# Design review: a nanobody against an anti-sigma factor antagonist

The target is an anti-sigma factor antagonist from Clostridia, possibly one domain of the full protein: MPVTIETNGSTMTARLSGELDHHHTQKLREEIDRSVQKERPARLALDFSGVEFMDSSGIGLVLGRYRMMQELNGKLVLRAMPPHIRRVMRVAGIGSLEIEEESCV

The binder is a nanobody, numbered sequentially along the chain shown, and its starting sequence was: EVQLVESGGGLVQAGGSLRLSCAASGSTSNIFLMRWYRQAPGKQRELVASITTKGRIFYVDSVKGRFTISRDNAENTLYLQMNSLKPEDTAVYYCWDFVYSSSDEIYWGQGTQVTVSS

Predicted structure:
């Protein structure tokens, strides 16, 4: 379950795919954090267009990256959430943090 | 690992006040986000209030102006001051912590009962 990480200017995009659960999130977390620590982007976008399933481990991935970007004085962006992923985020209270969202095309 | 213990619940008359506490113990460095949830009989658990390390606060509309969330980062203790209590506030109140770590973990407390009589 690989993550694709690309940087364009000051924005880094991490494209997630498949299942975001406790079996898969550890490696994703490590790769994203390594890239962010190296590149120190102003914006980290998590792209959910390929995500099929998400549980509390995936919520933890989002919360942890939100905290990391706050410490770097940057921003986290949630991009291209399919409807079922958006609902999981809403139920998990992600809206309380007012994280910037971008629609997929 | 983190253990969360709530206290301060009880029976109170409508219009009264209670102060809930949640003590965190164990590996308590990097507790980033703390929340209070509540669950009334026969209903789904709902978010009541949250607070981050840097003091970003959220309240559900039904408690705004009546409840105040706060945290003591040195003691890793979460508080909920509940004023002007109403019977509809009757619920089990749960503490919830998000710990920023290599595994990004979520912990729940066991809950404390709040009962508001009319």
């Amino acid at each position: 379950m690989p993550v694709t990480i690309e940087t364009n200017g000051s924005t880094m995009t991490a494209r997630l795919s498949g299942e975001l659960d406790h079996h898969h999130t550890q490696k994703l977390r490590e790769e994203i954090d390594r890239s962010v620590q190296k590149e120190r982007p102003a914006r980290l976008a998590l792209d959910f267009s390929g995500v099929e399933f998400m549980d509390s481990s995936g919520i933890g991935l989002v919360l942890g990256r939100y905290r990391m970007m706050q410490e770097l004085n940057g921003k986290l962006v949630l991009r291209a959430m399919p409807p079922h992923i958006r609902r999981v985020m809403r139920v998990a209270g992600i809206g309380s943090l007012e994280i910037e969202e971008e629609s997929c095309v | 690992e983190v253990q969360l213990v709530e206290s301060g619940g009880g029976l109170v008359q409508a219009g009264g006040s209670l102060r809930l506490s949640c003590a965190a113990s164990g590996s308590t460095s990097n507790i980033f986000l703390m929340r209070w949830y509540r669950q009334a009989p026969g209903k789904q658990r709902e978010l009541v209030a949250s607070i981050t390390t840097k003091g970003r606060i959220f309240y559900v509309d039904s408690v705004k102006g009546r409840f105040t969330i706060s945290r003591d980062n040195a003691e890793n203790t979460l508080y909920l001051q509940m004023n002007s209590l109403k019977p509809e506030d009757t619920a089990v109140y749960y503490c919830w912590d998000f710990v920023y770590s290599s595994s990004d973990e979520i912990y729940w407390g066991q809950g404390t009962q709040v009962t508001v009589s009319s």

Structures and outcomes here are all computed: a structure prediction model's view of the interface decided each result, no assay was run, and whether any design really binds is unknown.

## Step 1: F32E and S103W

Made together on the starting design, these swaps gave a variant whose predicted affinity for the target decreased sharply, so the start remained the current lead. F32, in CDR1, had rested against Y66 and R67 on a target helix. E32 kept R67 and added a salt bridge to it, but lost Y66. In CDR3, S103 had made only slight contact with Q26 and R29, while W103 lay against Q26. One likely reason is that a charged side chain could not replace the ring's contact with aromatic Y66, though W103 may share the blame.

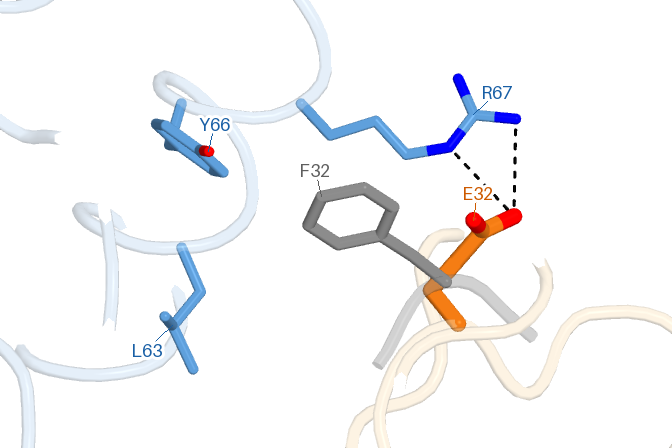
Close-up of F32E, with the old side chain in gray, the new one in orange and target residues L63, Y66 and R67 in blue. In every panel, a dashed line is a polar contact in that particular model; the text follows the consensus of the predictions, so the two can differ.

## Step 2: F32L

This swap was made alone. For the F32L variant, binding to the target probably deteriorates, and by a wide margin; the lead was unchanged. The phenylalanine's contacts with Y66 and R67 were the ones at stake. The model gave no placement of L32 that could be trusted, so its contacts cannot explain the drop. Leucine is greasy but has no aromatic ring, which may be what this spot misses.

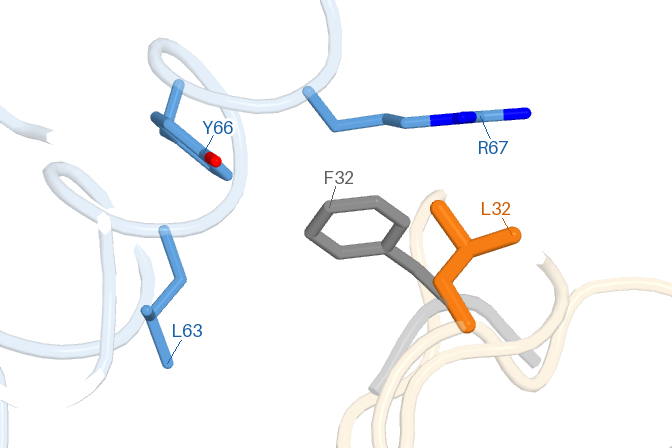
Close-up of F32L beside target residues L63, Y66 and R67.

## Step 3: K54N and D104R

With K54N and D104R applied together, binding was predicted to go down steeply, and neither swap was carried forward. In CDR2, K54 had formed a salt bridge with the target's E71. In CDR3, D104 had lain against R29 and G60 and paired with both R29 and R65. Neither new side chain was placed reliably. Putting a positive charge where two target arginines had met an acid probably caused repulsion, but the loss of K54 was not tested separately.

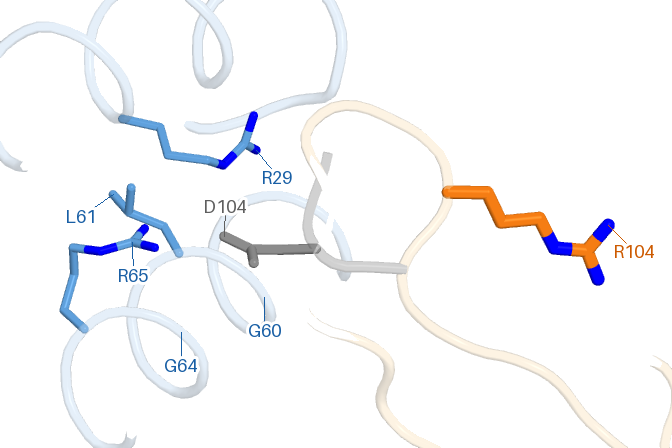
Close-up of D104R, laid onto the earlier design's pose, near target residues R29, G60, L61, G64 and R65.

## Step 4: F58W and D104T

The F58W and D104T pair was predicted to compromise affinity for the target severely, and the starting design stayed in the lead. F58, in CDR2, had sat against S96, and W58 still did. T104, by contrast, held no lasting contact with the target, where D104 had bridged R29 and R65. Threonine carries no charge to offer those arginines, which is a plausible reason for the fall, although the larger ring at 58 cannot be cleared.

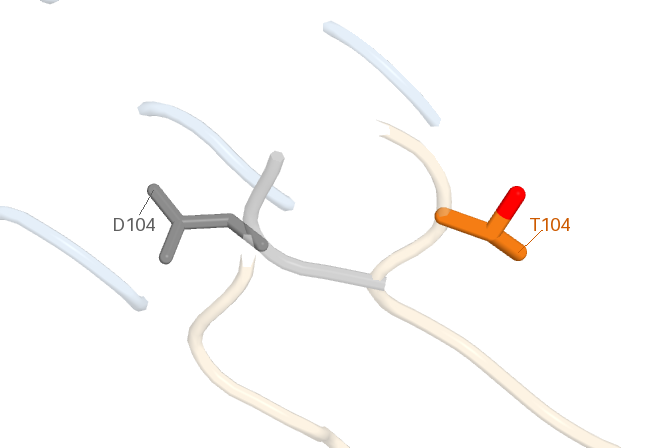
Close-up of D104T with the old binder laid onto the new pose, where no target residue is close enough to be drawn.

## Step 5: F32I and F98Y

The variant with both swaps had a much decreased predicted affinity for the target, and the lead did not move. F32 had its place against Y66 and R67, while F98, in CDR3, had nestled among G60, L63 and G64. Neither replacement was positioned with any certainty. Isoleucine removes the ring at 32, and tyrosine adds a polar hydroxyl at 98 beside nonpolar L63; either could have hurt, and this pairing does not say which.

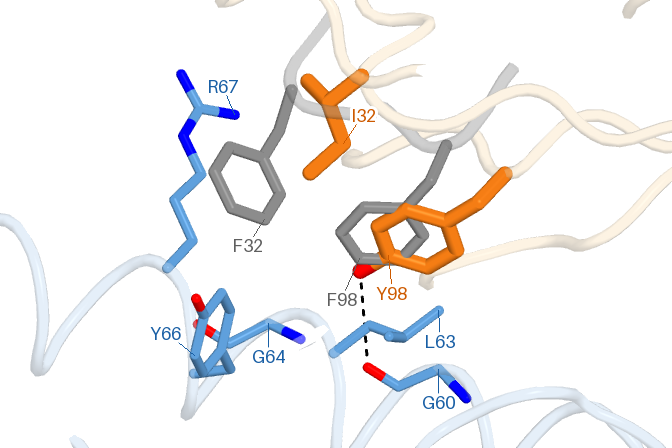
Close-up of F98Y and F32I with target residues G60, L63, G64, Y66 and R67.

## Step 6: R56F

For the R56F variant, made alone, binding to the target probably improves, and it became the current lead. R56, in CDR2, had touched L97 and formed a salt bridge with E98. F56 gave up that charge pair but lay against both residues. Elsewhere, the binder's L33 gained contact with L97, and R35 gained a hydrogen bond to S96. The likeliest reason is a better nonpolar fit around L97, enough to offset the lost bridge.

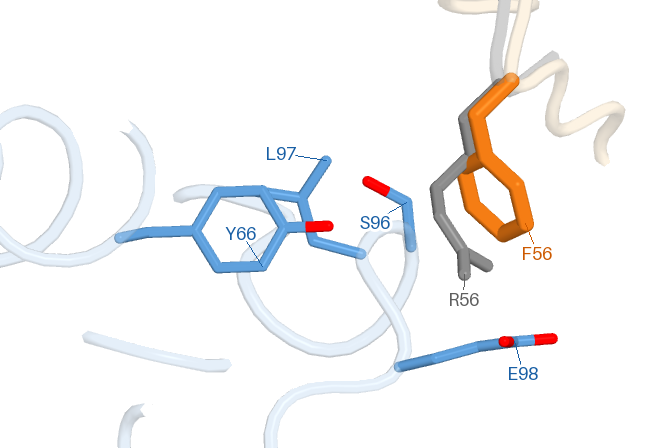
Close-up of R56F with target residues Y66, S96, L97 and E98.

## Step 7: F32T and D104V

With F32T and D104V added to the R56F lead, binding was predicted to go down heavily, and both were dropped. Position 32 again stood to lose its contacts with Y66 and R67, and position 104 its hold on R29, G60 and R65. Neither new side chain had a dependable placement. Threonine lacks the ring and valine lacks the negative charge, so both changes are suspects.

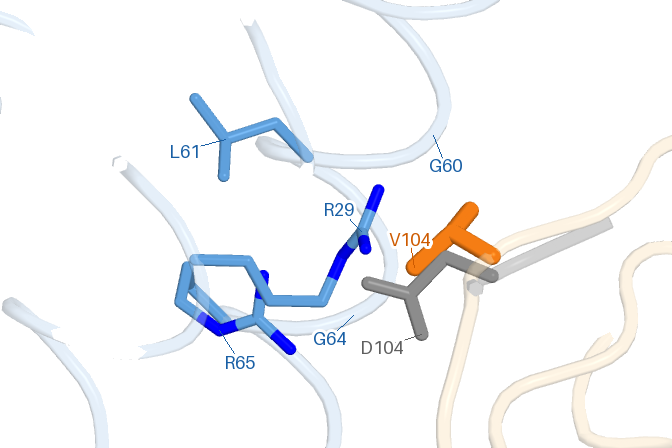
Close-up of D104V, laid onto the earlier design's pose, near target residues R29, G60, L61, G64 and R65.

## Step 8: K54R

The K54R mutation, made alone, was predicted to spare affinity for the target, leaving it about the same; the lead was kept as it was. In this lead, K54 only grazed Q70 and E71. R54 formed a definite salt bridge with E71, yet the prediction hardly moved. Both side chains are positively charged, and the extra bridge seems to add little here.

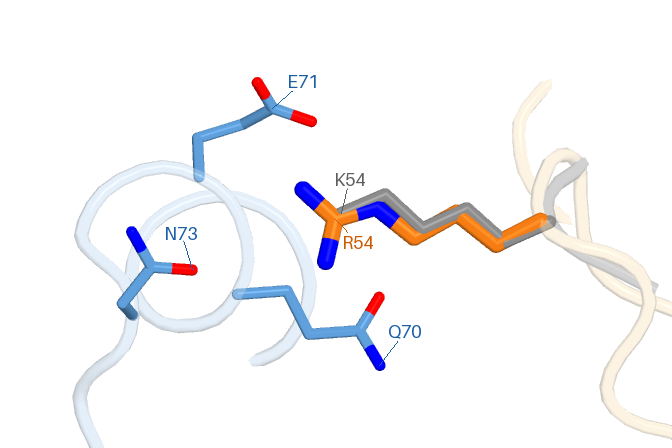
Close-up of K54R with target residues Q70, E71 and N73.

## Step 9: F58Y

The F58Y variant's predicted affinity for the target was maintained, and the swap was not carried forward. F58 had rested on S96, and Y58 did the same. The two side chains share an aromatic ring and differ by one hydroxyl, which probably explains why so little changed.

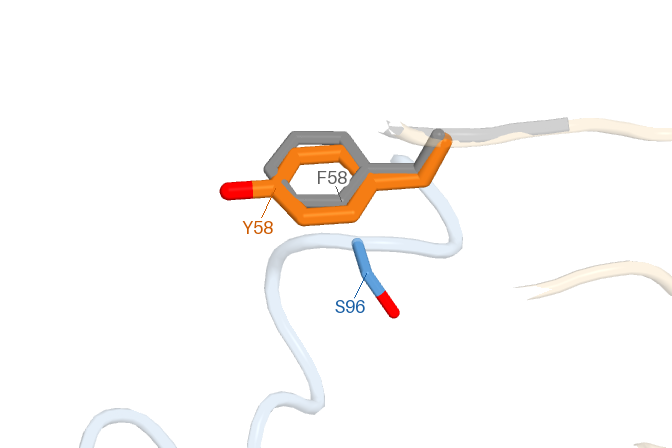
Close-up of F58Y with target residue S96.

## Step 10: R35S and F58E

For the variant with R35S and F58E, binding to the target probably deteriorates by a large amount, and the lead stood. R35, in CDR1, had hydrogen-bonded through its side chain to the backbone of A92 and G93 and to S96, and had also lain against G93. S35 kept no stable contact. E58 left S96 for R90 and V91, and the whole pose shifted, costing F32 its hold on Y66 and R67 and L33 its contact with L97. Serine is probably too short to do arginine's work, but the two swaps cannot be separated.

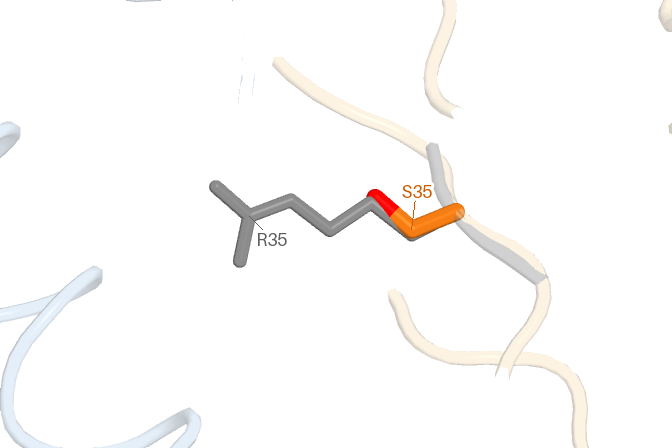
Close-up of R35S with the old binder laid onto the new pose, where no target residue is close enough to be drawn.

## Step 11: S50D and T53D

With S50D and T53D applied together, binding was predicted to go up, and the pair joined R56F in a new current lead. Both positions are in CDR2. S50 had made only faint contact with S96, whereas D50 hydrogen-bonded to it. T53 had no steady partner, whereas D53 formed a salt bridge with R67. Y100 also gained M68, while F56 lost E98. The new acids probably helped by meeting a polar and a positive residue, though their shares are unknown.

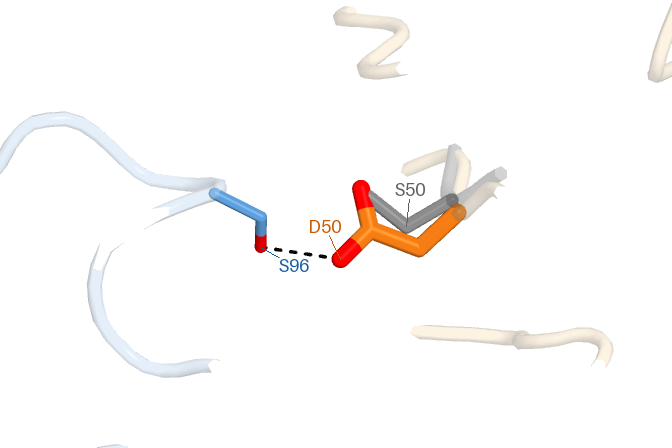
Close-up of S50D with target residue S96.

## Step 12: D50G and D104E

The D50G and D104E pair was predicted to compromise affinity for the target, a plain loss rather than a large one, so the lead held. G50 has no side chain to hydrogen-bond with S96, and that contact vanished. E104 still touched R29 and paired with R29 and R65, but its negative charge now came near the target's D33. Y100 also lost M68. Either the missing bond or the longer acid's repulsion could account for the result.

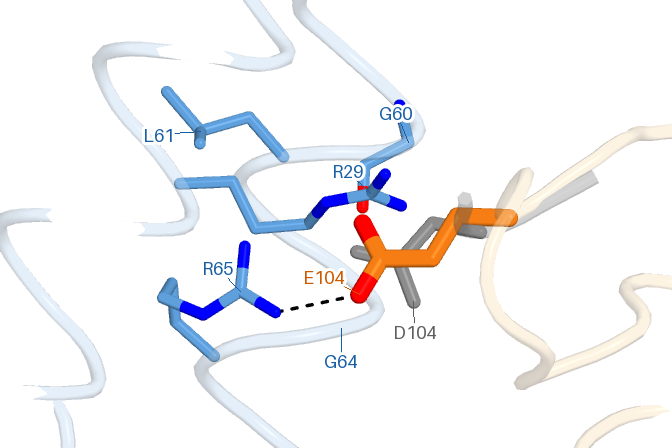
Close-up of D104E with target residues R29, G60, L61, G64 and R65.

## Step 13: Y100W and D104W

This double variant's predicted affinity for the target decreased greatly, and the lead remained in place. In CDR3, Y100 had lain against G64, R67 and M68, and D104 had touched R29 and bridged R29 and R65. No reliable position emerged for either tryptophan. Tryptophan at 104 is bulky and cannot replace the acid's charge, which is one probable cause; the effect of Y100W alone stays open.

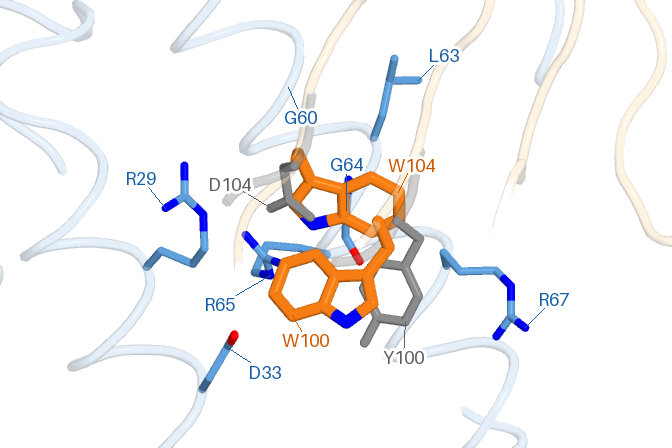
Close-up of D104W and Y100W, laid onto the earlier design's pose, near target residues R29, D33, G60, L63, G64, R65 and R67.

## Step 14: N30D and F56R

For the N30D and F56R variant, binding to the target probably improves, and it became the current lead, with D50 and D53 retained. N30, in CDR1, had lacked a steady contact, while D30 formed a salt bridge with R67. F56 had rested on L97. The restored R56 also did so, and added side-chain hydrogen bonds to the backbone of S96 and L97 and a salt bridge with E98. The added charge pairing is the likely gain, with credit shared between the swaps.

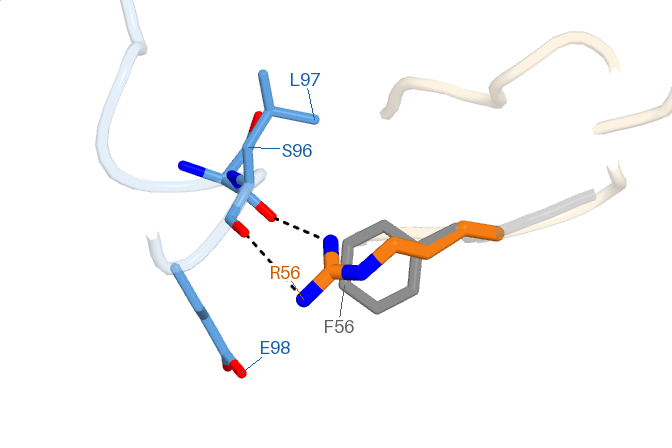
Close-up of F56R with target residues S96, L97 and E98.

## Step 15: D30W and T52I

With D30W and T52I applied, binding was predicted to go down, by a plain margin, and neither was kept. W30 only brushed R67, where D30 had held a salt bridge. In CDR2, T52 had made slight contact with L97, and I52 made equally slight contact with Q70 and L97. Losing the negative charge opposite R67 is the more visible change, though T52I was not isolated.

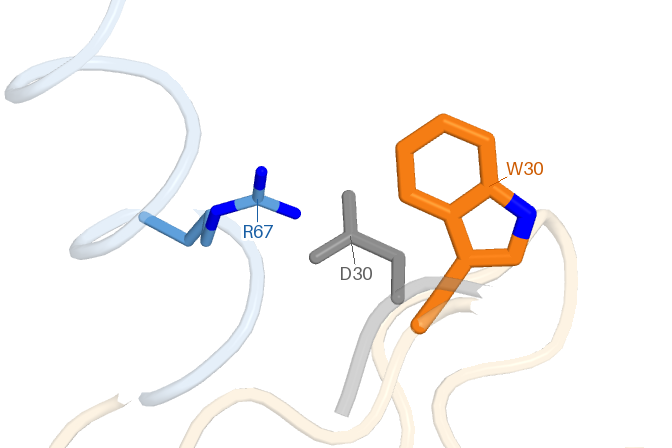
Close-up of D30W with target residue R67.

## Step 16: F32I

The F32I mutation, this time made alone, was predicted to compromise affinity for the target severely, so F32 stayed in the lead. I32 still touched R67 but lost Y66, and K54 ended up near R67, placing like charges together. The missing ring against Y66 is again the probable reason.

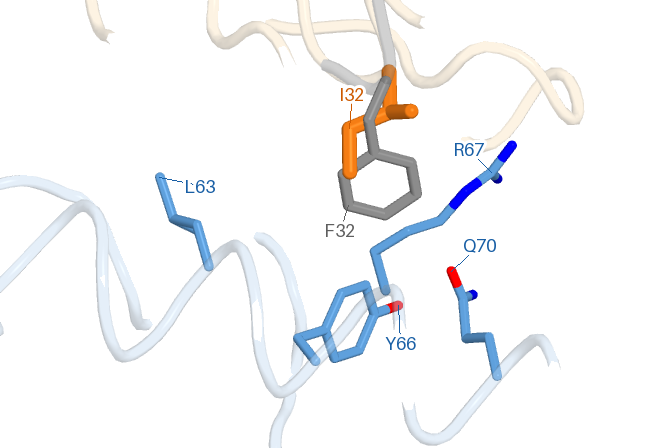
Close-up of F32I with target residues L63, Y66, R67 and Q70.

## Step 17: T52F and F98H

The variant with T52F and F98H had a far lower predicted affinity for the target, and the lead was unchanged. F52 reached Y66 and L97. H98 hydrogen-bonded to the backbone of G60 and touched L63, but no longer met G64. R56 gave up its contacts with S96, L97 and E98 for a hydrogen bond to Y66. A more polar ring at 98 and a bulky one at 52 are both possible causes.

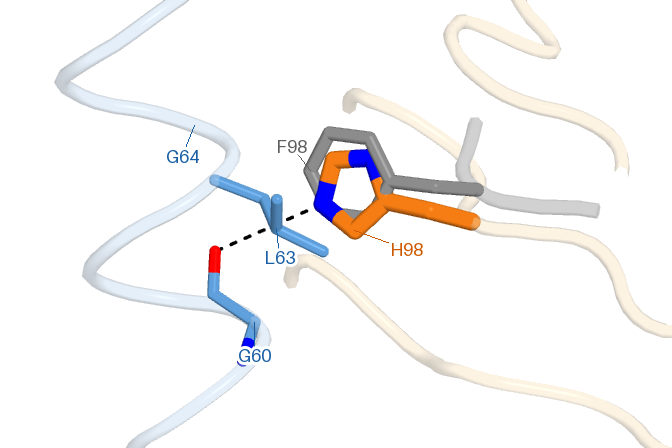
Close-up of F98H with target residues G60, L63 and G64.

## Where the design ended

The best design was the lead from step 14, which differs from the start by N30D, S50D and T53D, since position 56 returned to arginine. It was predicted to bind far better than the start: EVQLVESGGGLVQAGGSLRLSCAASGSTSDIFLMRWYRQAPGKQRELVADITDKGRIFYVDSVKGRFTISRDNAENTLYLQMNSLKPEDTAVYYCWDFVYSSSDEIYWGQGTQVTVSS

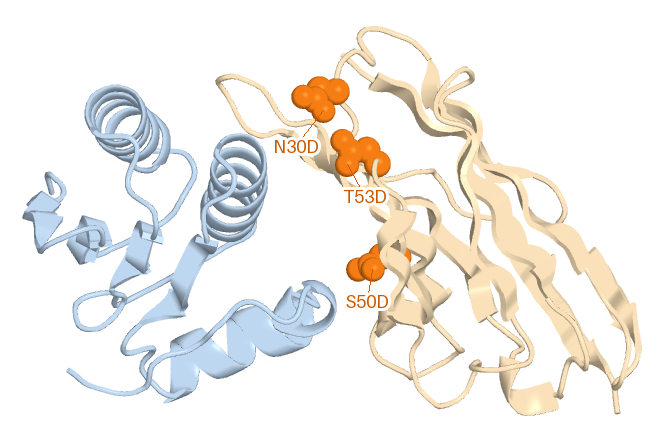
The whole final complex, with the target in pale blue, the binder in pale orange and the side chains that differ from the start as orange spheres.

## What this target wants from a binder

The predictions favor an aromatic anchor at 32, against Y66 and R67. Leucine and isoleucine each failed there on their own, and glutamate and threonine fared no better in pairs. At 98, phenylalanine is the safest choice beside G60, L63 and G64; tyrosine and histidine both came with large losses, but never alone.

The target's arginines favor acids. Aspartate at 104 faces R29 and R65, and every replacement accompanied a loss, smallest with glutamate, though always alongside another swap. Aspartate at 30 pairs with R67 and at 50 bonds to S96, and losing either coincided with a weaker prediction. D53 arrived with a gain, but its bridge to R67 is not among the final model's main contacts, so its value is less certain.

Around L97 and E98, position 56 accepted both phenylalanine and arginine, so a side chain that covers L97 seems to matter more than one exact identity. Arginine at 35 appears worth keeping for its bonds to A92, G93 and S96. Position 58 tolerated tyrosine in place of phenylalanine, and position 54 tolerated arginine in place of lysine, so neither looks like a promising place to seek gains with similar residues.

What the predictions advise against is removing the ring at 32, placing a positive, uncharged or bulky residue at 104, and trading away the acids at 30 and 50.